Mutational analysis of a minibinder against bacterial arsenate reductase

The site on bacterial arsenate reductase poses a problem of charge and hydration. It is crowded with arginines and lysines, whose flexible side chains are well solvated and costly to bury without a partner. Beside them, a glycine and a proline lie among charges of both signs. The binder that must match this uneven surface is a helical protein of 77 residues. All structures and changes in binding described here are computed, not measured.

Target sequence: MPNQEITVYHNPRCSKSRNALALLQEKGIKPLVVEYLKEPLNSEQISDLCAKLKMSPEQLLRKGEPTYKEHYSGGNLNAKQAVNAMVDHPILIERPIIVCGDQAIIGRPPENVLTILDA

Starting binder sequence: MTPEQALEDIAWYRKNNPDEPDEIMFYFLDVFAKYYPYMSRRQRRRFLRLLRELYRKNKLDPIAEKIYREIKRKALQ

Structure prediction before any mutation:
């Protein structure tokens, strides 16, 4: 089978995101790093990540972020609204997201990244 | 957003994200840059108390610890 490249959706301000990258590097892996706060994802990209994660958009949404409180307090967002919120405010996207082929995982705790590597 | 609201958001962020102390330190840095100059003496004391509490209660990574030291140094100026 062709070797699948690993992509990390990264927030450098998040220690778990940094630690996930470090673990991959310790295994000799150089992932493609996407800093989604600088290069925002569109709705199709967010929906694709949810599909690979086997998570709904509501599950990917960081409701503990002050930006969520400021813009969406008092309401329950449906799936479409959650995708739109993450497009408008990328800080709301849970991180890190590690993608290999058709699969993805959330690196929380960072050691979860190792599960996508299959020994 | 006001300085008082920024302090309330720090407290809310800490309560709702107990496992994110390193990222919360970046939020302290942003609040410090934007709102600390406009804080009253009482608000500045609250800001610094919350900052010290985050530092004391957590093992911050080296980046977050450097931010803590930078904020403390600048706050003394």
């Amino acid at each position: 089978m062709p070797n699948q490249e690993i992509t990390v959706y990264h927030n450098p301000r998040c220690s778990k995101s940094r630690n996930a990258l470090a673990l991959l590097q310790e295994k000799g892996i150089k992932p493609l790093v996407v800093e989604y706060l600088k290069e925002p994802l569109n709705s199709e990209q967010i929906s694709d990540l949810c599909a690979k994660l086997k998570m709904s958009p509501e599950q990917l949404l960081r409701k503990g972020e002050p930006t969520y409180k400021e813009h969406y307090s008092g309401g329950n967002l449906n799936a479409k609204q959650a995708v739109n919120a993450m497009v408008d405010h990328p800080i709301l996207i849970e991180r890190p997201i590690i993608v290999c082929g058709d699969q993805a995982i959330i690196g929380r705790p960072p050691e979860n990244v190792l599960t996508i590597l299959d020994a | 957003m006001t300085p008082e609201q920024a302090l309330e958001d720090i407290a809310w962020y800490r309560k709702n994200n107990p496992d994110e102390p390193d990222e919360i330190m970046f939020y302290f840095l942003d609040v410090f840059a934007k709102y600390y100059p406009y804080m009253s003496r009482r608000q500045r004391r609250r800001f610094l108390r919350l900052l010290r509490e985050l530092y004391r209660k957590n093992k911050l990574d080296p980046i977050a610890e450097k931010i803590y030291r930078e904020i403390k140094r600048k706050a003394l100026q």

In the starting model, binder helix 1 lies along the target stretch from Gly64 to Glu70. The following loop and helix 2 face the target's Arg13, Arg62, Arg95 and Arg108, while helix 4 and the loop before it reach target Arg18. Every mutation is in the binder, and each mutant is made from, and compared with, the best design so far.

(1) The first mutant combines Asp9 to Gly, Tyr27 to Ser, Asp30 to Val and Ile63 to Val. Asp9 and Tyr27 rest on target Pro66, Asp9 and Asp30 pair with target Lys69 and Arg13 respectively, and Ile63 touches target Arg18. In the prediction, the set appears to impair binding severely. No reliable pose emerges. Removing salt bridges and packing together may be responsible, but no single mutation can be blamed.

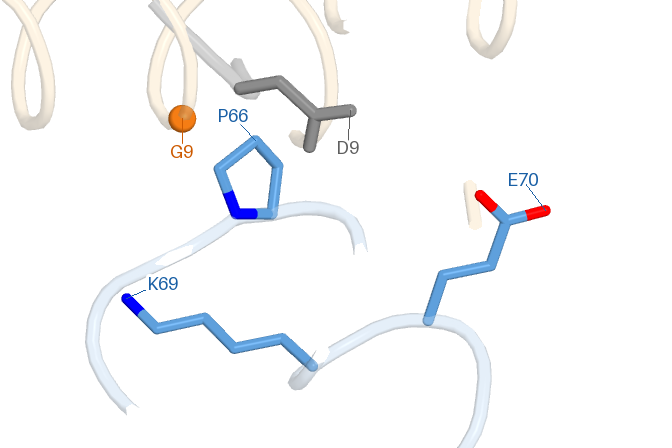
Asp9 to Gly, with the old side chain in gray, the new residue in orange, and target Pro66, Lys69 and Glu70 in blue. The close-ups each come from a single predicted structure, whose polar contacts are dashed; the text follows the consensus of the predictions, so the two can differ.

(2) Trp12 to Phe, Tyr13 to Lys, Asn17 to Met and Glu20 to Asp alter helix 1 and its loop. Trp12 covers target Gly64, Glu65, Pro66 and Lys69, and Tyr13 also touches that proline. Asn17 hydrogen-bonds to the target's Gly64 backbone, and Glu20 pairs with target Arg95 and Arg108. The predicted interaction loses strength against the starting design. The binder docks differently, with Phe12 and Lys13 at target Glu70, Met17 at target Lys69, and Asp20 keeping only target Arg108. This shift obscures the individual effects.

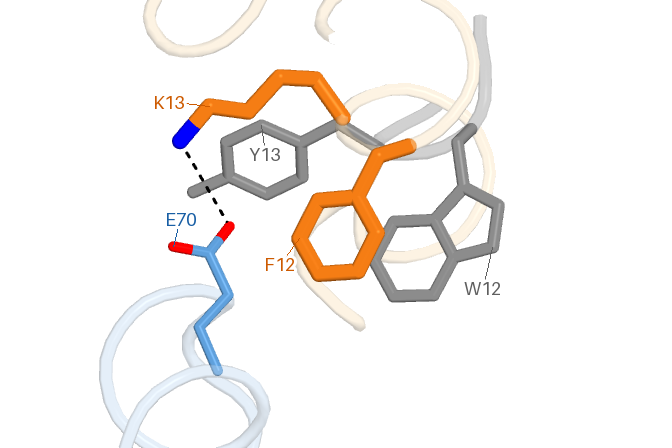
Trp12 to Phe and Tyr13 to Lys near target Glu70, with the old binder laid onto the new pose.

(3) Asp9 to Asn changes a helix 1 residue that touches target Pro66 and pairs with Lys69, while lying near the like-charged Glu70. Bearing this mutation, the binder is predicted to bind more strongly, and Asn9 is carried forward. The amide keeps the proline contact and hydrogen-bonds to both target Lys69 and Glu70. Relief of repulsion probably outweighs the lost salt bridge.

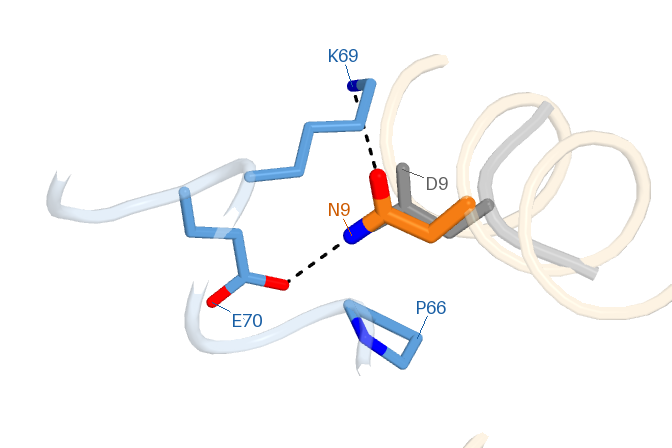
Asp9 to Asn beside target Pro66, Lys69 and Glu70.

(4) Trp12 to Phe, now alone, alters the helix 1 ring that covers target Gly64, Glu65, Pro66 and Lys69. It renders the modelled binder stickier toward the target and is retained. Phe12 keeps these contacts except the one with Glu65. The smaller ring may sit more comfortably on the glycine and proline, although the contacts alone do not explain the gain.

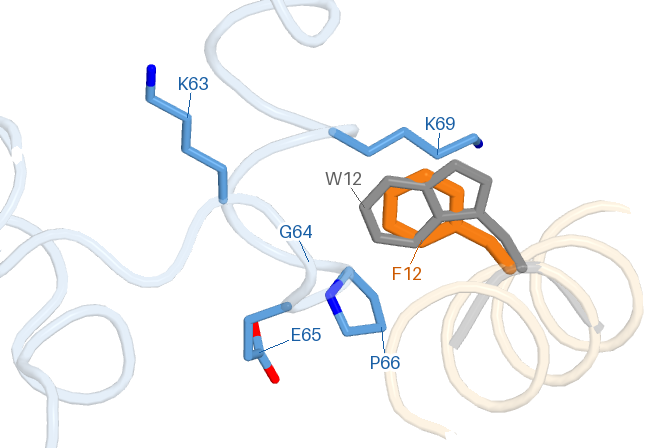
Trp12 to Phe against target Gly64, Glu65, Pro66 and Lys69.

(5) Asn17 to Gln lengthens the loop side chain that hydrogen-bonds to the backbone of target Gly64. Carrying it, the binder is greatly impaired in predicted binding relative to the best design so far. It can no longer be placed with confidence. Because the amide is preserved, the likely difficulty is reach: a backbone partner has little freedom to adjust to an extra methylene.

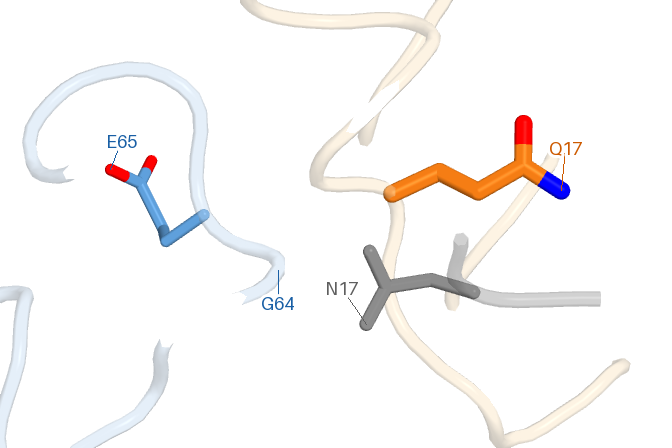
Asn17 to Gln near target Gly64 and Glu65, with the mutant laid onto the earlier pose.

(6) Asn9 to Asp and Phe12 to Trp restore the starting residues facing target Pro66 and Lys69, while Tyr38 to Lys and Lys66 to Glu alter binder positions without lasting target contact. The combination appears to impair computed binding. Asp9 again lies near target Glu70, and binder Tyr13 moves its hydrogen bond from target Arg62 to Glu65. The reversions plausibly explain the loss, given mutants 3 and 4, though the other mutations may contribute.

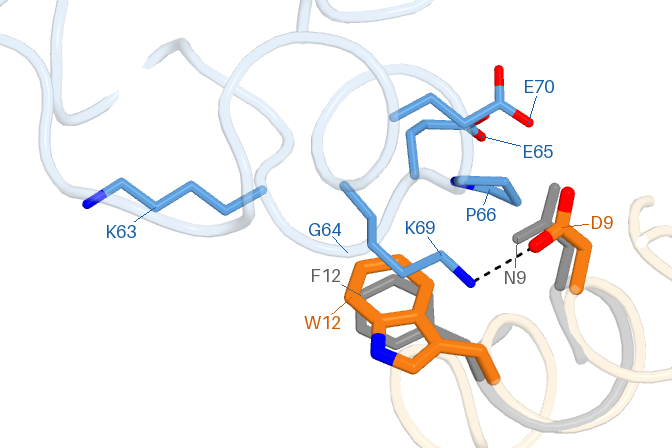
Phe12 to Trp and Asn9 to Asp beside target Gly64, Glu65, Pro66, Lys69 and Glu70.

(7) This mutant joins Phe12 to Ile, Glu20 to Arg, Asp22 to Asn and Glu23 to Ile. On the target, Phe12 covers the Pro66 patch, Glu20 pairs with Arg95 and Arg108, Asp22 hydrogen-bonds to Ser15, and Glu23 engages Asn11, Arg13, Arg62 and Arg95. The modelled interaction loses much of its strength. No dependable pose is found. Removing three carboxylates and adding a cation opposite an arginine cluster is a likely cause, though the mutations are not separated.

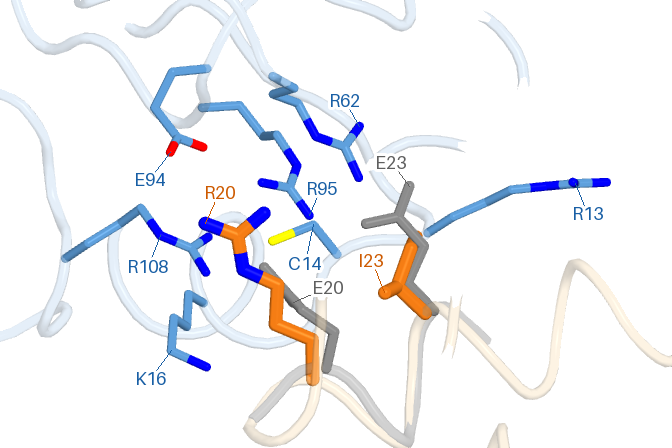
Glu23 to Ile and Glu20 to Arg, laid onto the earlier pose, near target Arg13, Arg62, Arg95 and Arg108.

(8) Asn17 to Lys places a long, charged side chain at the loop position bonded to target Gly64. With this substitution, the binder is expected to bind far less strongly. Lys17 touches the glycine without hydrogen-bonding and approaches target Arg62, while binder Asn9 loses its bonds to target Lys69 and Glu70. Charge repulsion probably compounds the length problem suggested by glutamine.

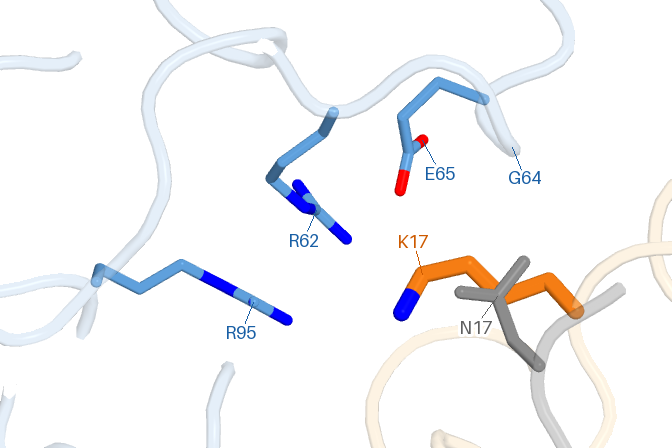
Asn17 to Lys among target Arg62, Gly64, Glu65 and Arg95.

(9) Glu20 to Asp shortens the loop carboxylate that pairs with target Arg95 and Arg108. It leaves the modelled binder about as sticky as before, so Glu20 stays. Asp20 keeps both salt bridges and adds one to target Lys16, but binder Asp19 loses its pairing with target Arg108. These changes may cancel, suggesting that charge matters more here than length.

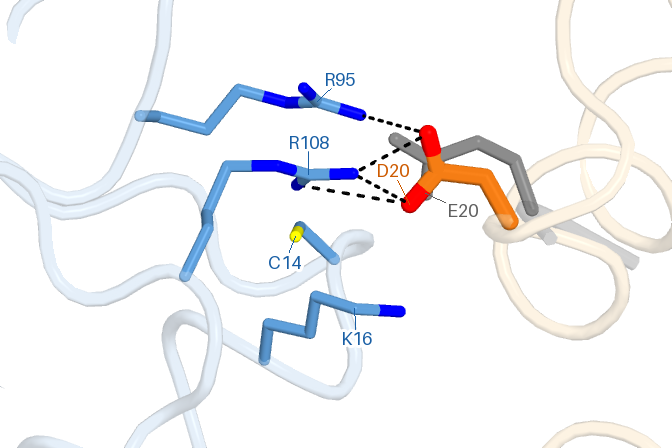
Glu20 to Asp beside target Lys16, Arg95 and Arg108.

(10) Phe26 to Glu replaces the helix 2 ring that lies against target Arg13. Carrying this mutation, the binder is impaired in predicted binding. Glu26 still touches the arginine and adds a salt bridge and a backbone hydrogen bond to it. However, binder Glu23 shifts toward target Cys14 and Ser15, losing contacts with Asn11, Arg13 and Arg62. The new ion pair apparently does not repay the missing ring and the disturbed neighbor.

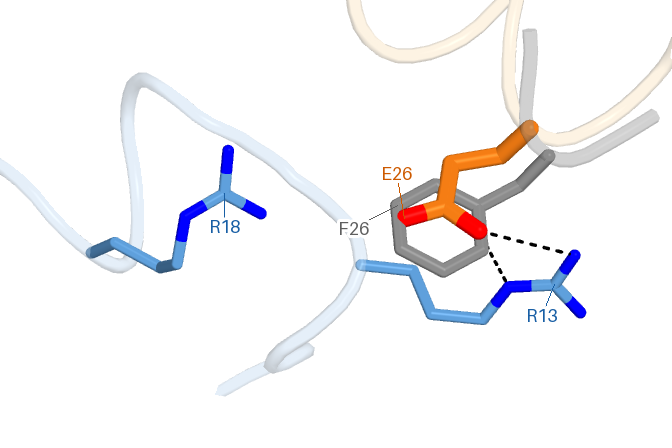
Phe26 to Glu with target Arg13 and Arg18.

(11) Phe12 to Glu puts a carboxylate where the ring covers target Gly64, Pro66 and Lys69. In the model, this appears to impair binding greatly. Glu12 forms a salt bridge with the lysine but leaves the glycine and proline, and binder Asn9 loses its hydrogen bonds to the target. Nonpolar coverage seems to be worth more here than an ion pair.

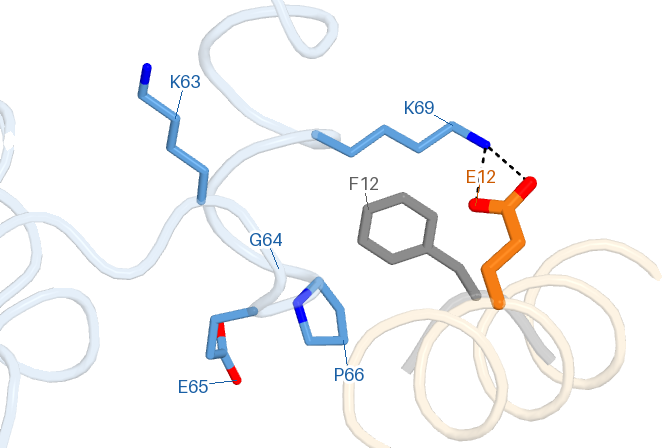
Phe12 to Glu facing target Gly64, Glu65, Pro66 and Lys69.

(12) Phe26 to Val exchanges the ring on target Arg13 for a small, branched hydrocarbon. The computed interaction loses strength against the best design so far. Val26 still touches the arginine, but binder Glu23 again loses its hydrogen bond to target Asn11 and its packing against Arg13. An aromatic face can interact favorably with a guanidinium group, which may be what valine cannot replace.

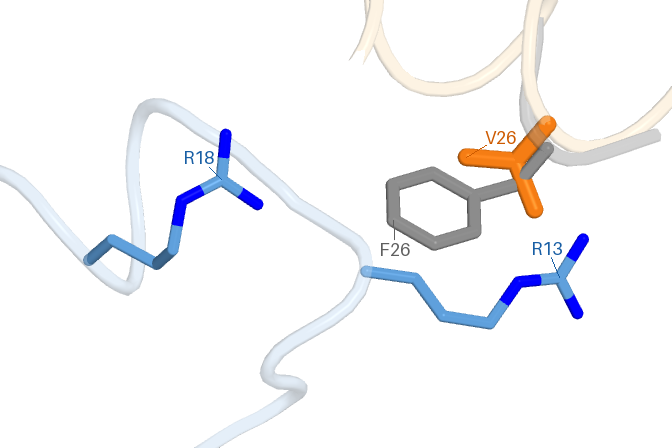
Phe26 to Val with target Arg13 and Arg18.

(13) Tyr13 to Leu, Asp22 to Ser, Tyr38 to Leu and Tyr55 to Arg come together. Binder Tyr13 touches target Pro66 and hydrogen-bonds to Arg62, Asp22 bonds to target Ser15, and the other two make no persistent target contact. Bearing these mutations, the binder is predicted to bind more strongly, and all four are carried forward. Leu13 keeps the proline contact, Ser22 bonds to target Arg18, and binder Glu23 gains a backbone-to-backbone hydrogen bond with target Arg13. Helix 2 may be better seated, although no mutation can be credited alone. The gain comes despite binder Asn9 losing its hydrogen bonds and Tyr27 leaving target Pro66.

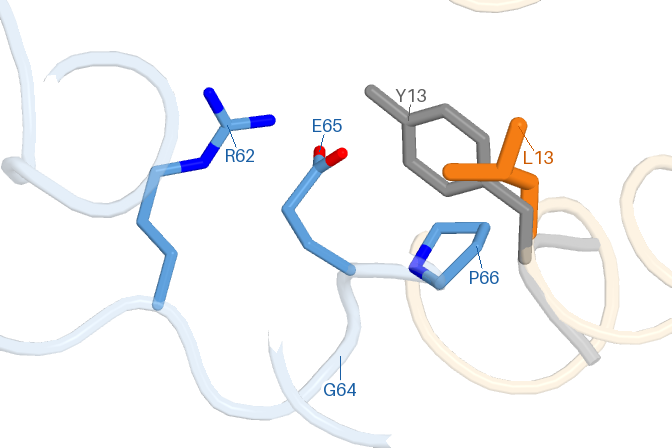
Tyr13 to Leu near target Arg62, Gly64, Glu65 and Pro66.

(14) The next mutant has Phe12 to Lys, Glu20 to Trp, Ser22 to Thr and Asp61 to Gln. Phe12 covers the target's Pro66 patch, Glu20 pairs with target Arg95 and Arg108, and Ser22 and Asp61 both engage target Arg18. The set renders the modelled binder far less sticky. Its placement becomes uncertain, so new contacts cannot be assigned. Losing the ring and two carboxylates probably weakens several parts of the interface at once.

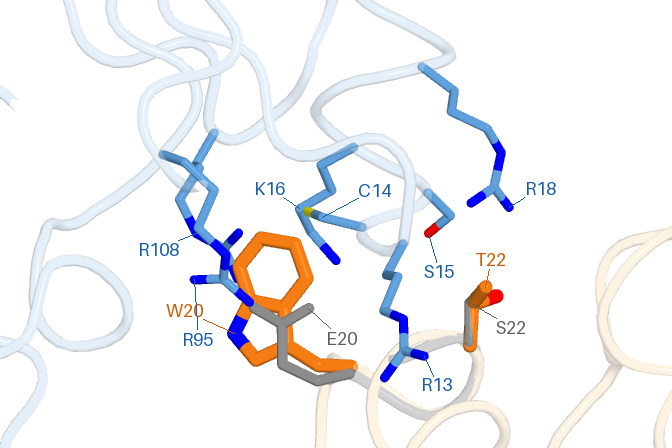
Glu20 to Trp and Ser22 to Thr, laid onto the earlier pose, near target Ser15, Arg18, Arg95 and Arg108.

(15) Phe26 to Asp sets a short carboxylate in place of the ring on target Arg13. Carrying it, the binder is severely impaired in computed binding. Asp26 touches the arginine and makes a backbone hydrogen bond to it, but no salt bridge. Binder Ser22 loses its bond to target Arg18, and Glu23 its bonds to target Asn11 and Arg13, suggesting that the ring helps position this part of helix 2.

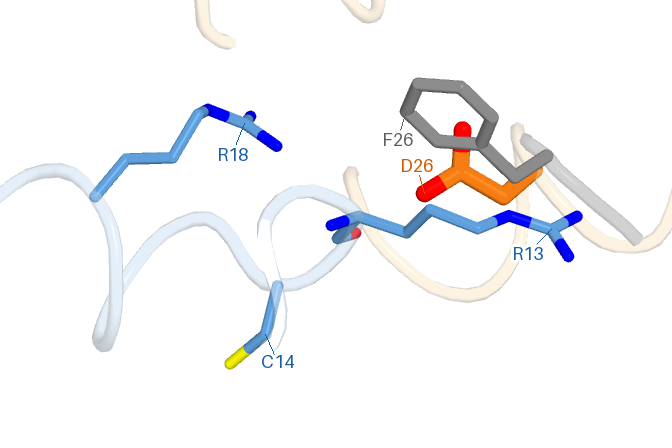
Phe26 to Asp with target Arg13, Cys14 and Arg18.

(16) Leu13 to Lys adds charge at a helix 1 position that rests on target Pro66. It appears to have essentially no effect on predicted binding, and Leu13 stays. Lys13 keeps the proline contact and pairs with target Glu65, but it also lies near target Arg62. Attraction and repulsion may roughly balance.

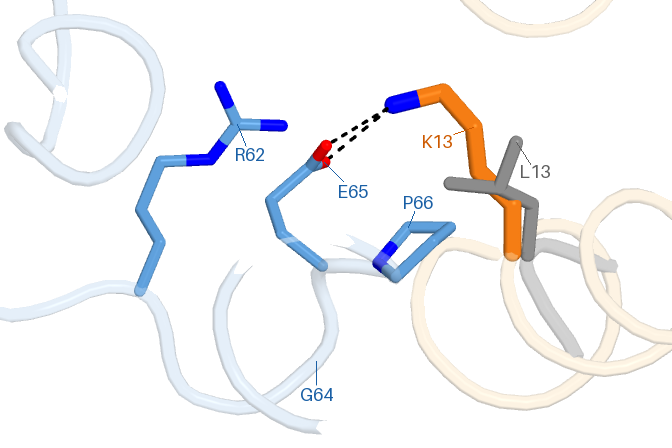
Leu13 to Lys near target Arg62, Glu65 and Pro66.

(17) Phe26 to Leu substitutes a bulky aliphatic group for the ring against target Arg13. The predicted interaction loses a great deal of strength. Leu26 touches the arginine and forms a backbone hydrogen bond with it, yet binder Ser22 and Glu23 lose the same bonds as in mutant 15. Hydrophobicity alone therefore seems insufficient, which points to the ring's shape or aromatic character.

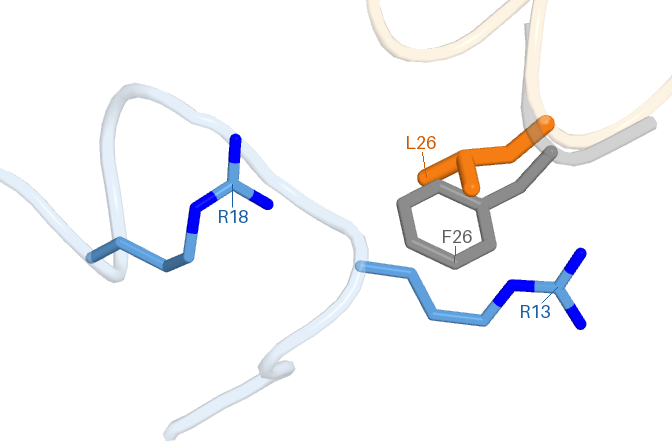
Phe26 to Leu with target Arg13 and Arg18.

(18) Ala11 to Val, Asn17 to Ser, Ser22 to Asp and Leu48 to Ile are combined. Asn17 bonds to target Gly64 and Ser22 to target Arg18, while binder Ala11 and Leu48 have no stable target contact. With these substitutions, the binder is expected to bind less strongly. Ser17 preserves the glycine bond, but Asp22 returns to target Ser15, and binder Glu23 loses its backbone bond to target Arg13. This partly reverses mutant 13 and implicates position 22 without isolating it.

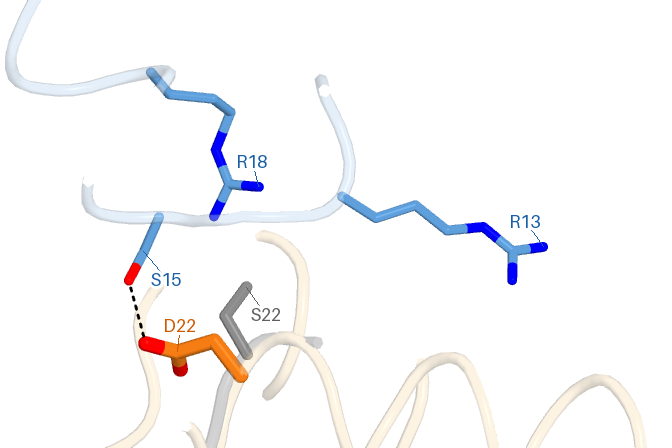
Ser22 to Asp beside target Arg13, Ser15 and Arg18.

The best design overall is mutant 13, which has a confidently modelled interface and is predicted to bind far better than the starting design. It carries Asp9 to Asn, Trp12 to Phe, Tyr13 to Leu, Asp22 to Ser, Tyr38 to Leu and Tyr55 to Arg.

Final binder sequence: MTPEQALENIAFLRKNNPDEPSEIMFYFLDVFAKYYPLMSRRQRRRFLRLLRELRRKNKLDPIAEKIYREIKRKALQ

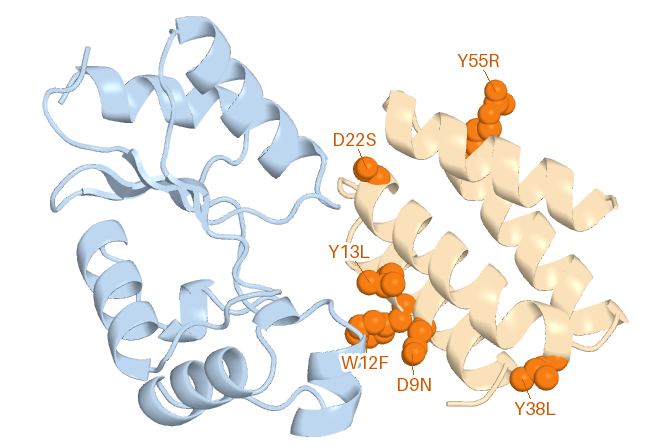
The final complex, with the target in pale blue, the binder in pale orange and the side chains that differ from the start as orange spheres.

For this target, the predictions favor carboxylates opposite the arginine cluster. Binder Glu20 pairs with target Arg95 and Arg108, where Asp serves about equally well, and binder Glu23 ties together target Asn11, Arg13, Arg62 and Arg95. Binder Asp19, Asp30 and Asp61 add salt bridges to target Arg108, Arg13 and Arg18 respectively, although neither they nor Glu23 are tested alone.

The predictions also favor phenylalanine at two binder positions: 12, over target Gly64 and Pro66, and 26, against target Arg13. Around these rings they prefer short, neutral, polar side chains, namely Asn9 near target Glu70, Asn17 at the backbone of target Gly64 and, less certainly, Ser22 beside target Arg18. Binder position 13 accepts either Leu or Lys against the proline.

The disfavored choices are longer side chains at position 17, aliphatic replacements at 26, and sets of mutations that remove several interface carboxylates at once. Acids at 9, 12 and 26 are also best avoided: although the site is strongly positive, a salt bridge at each of these positions comes with weaker predicted binding than the preferred neutral residue gives.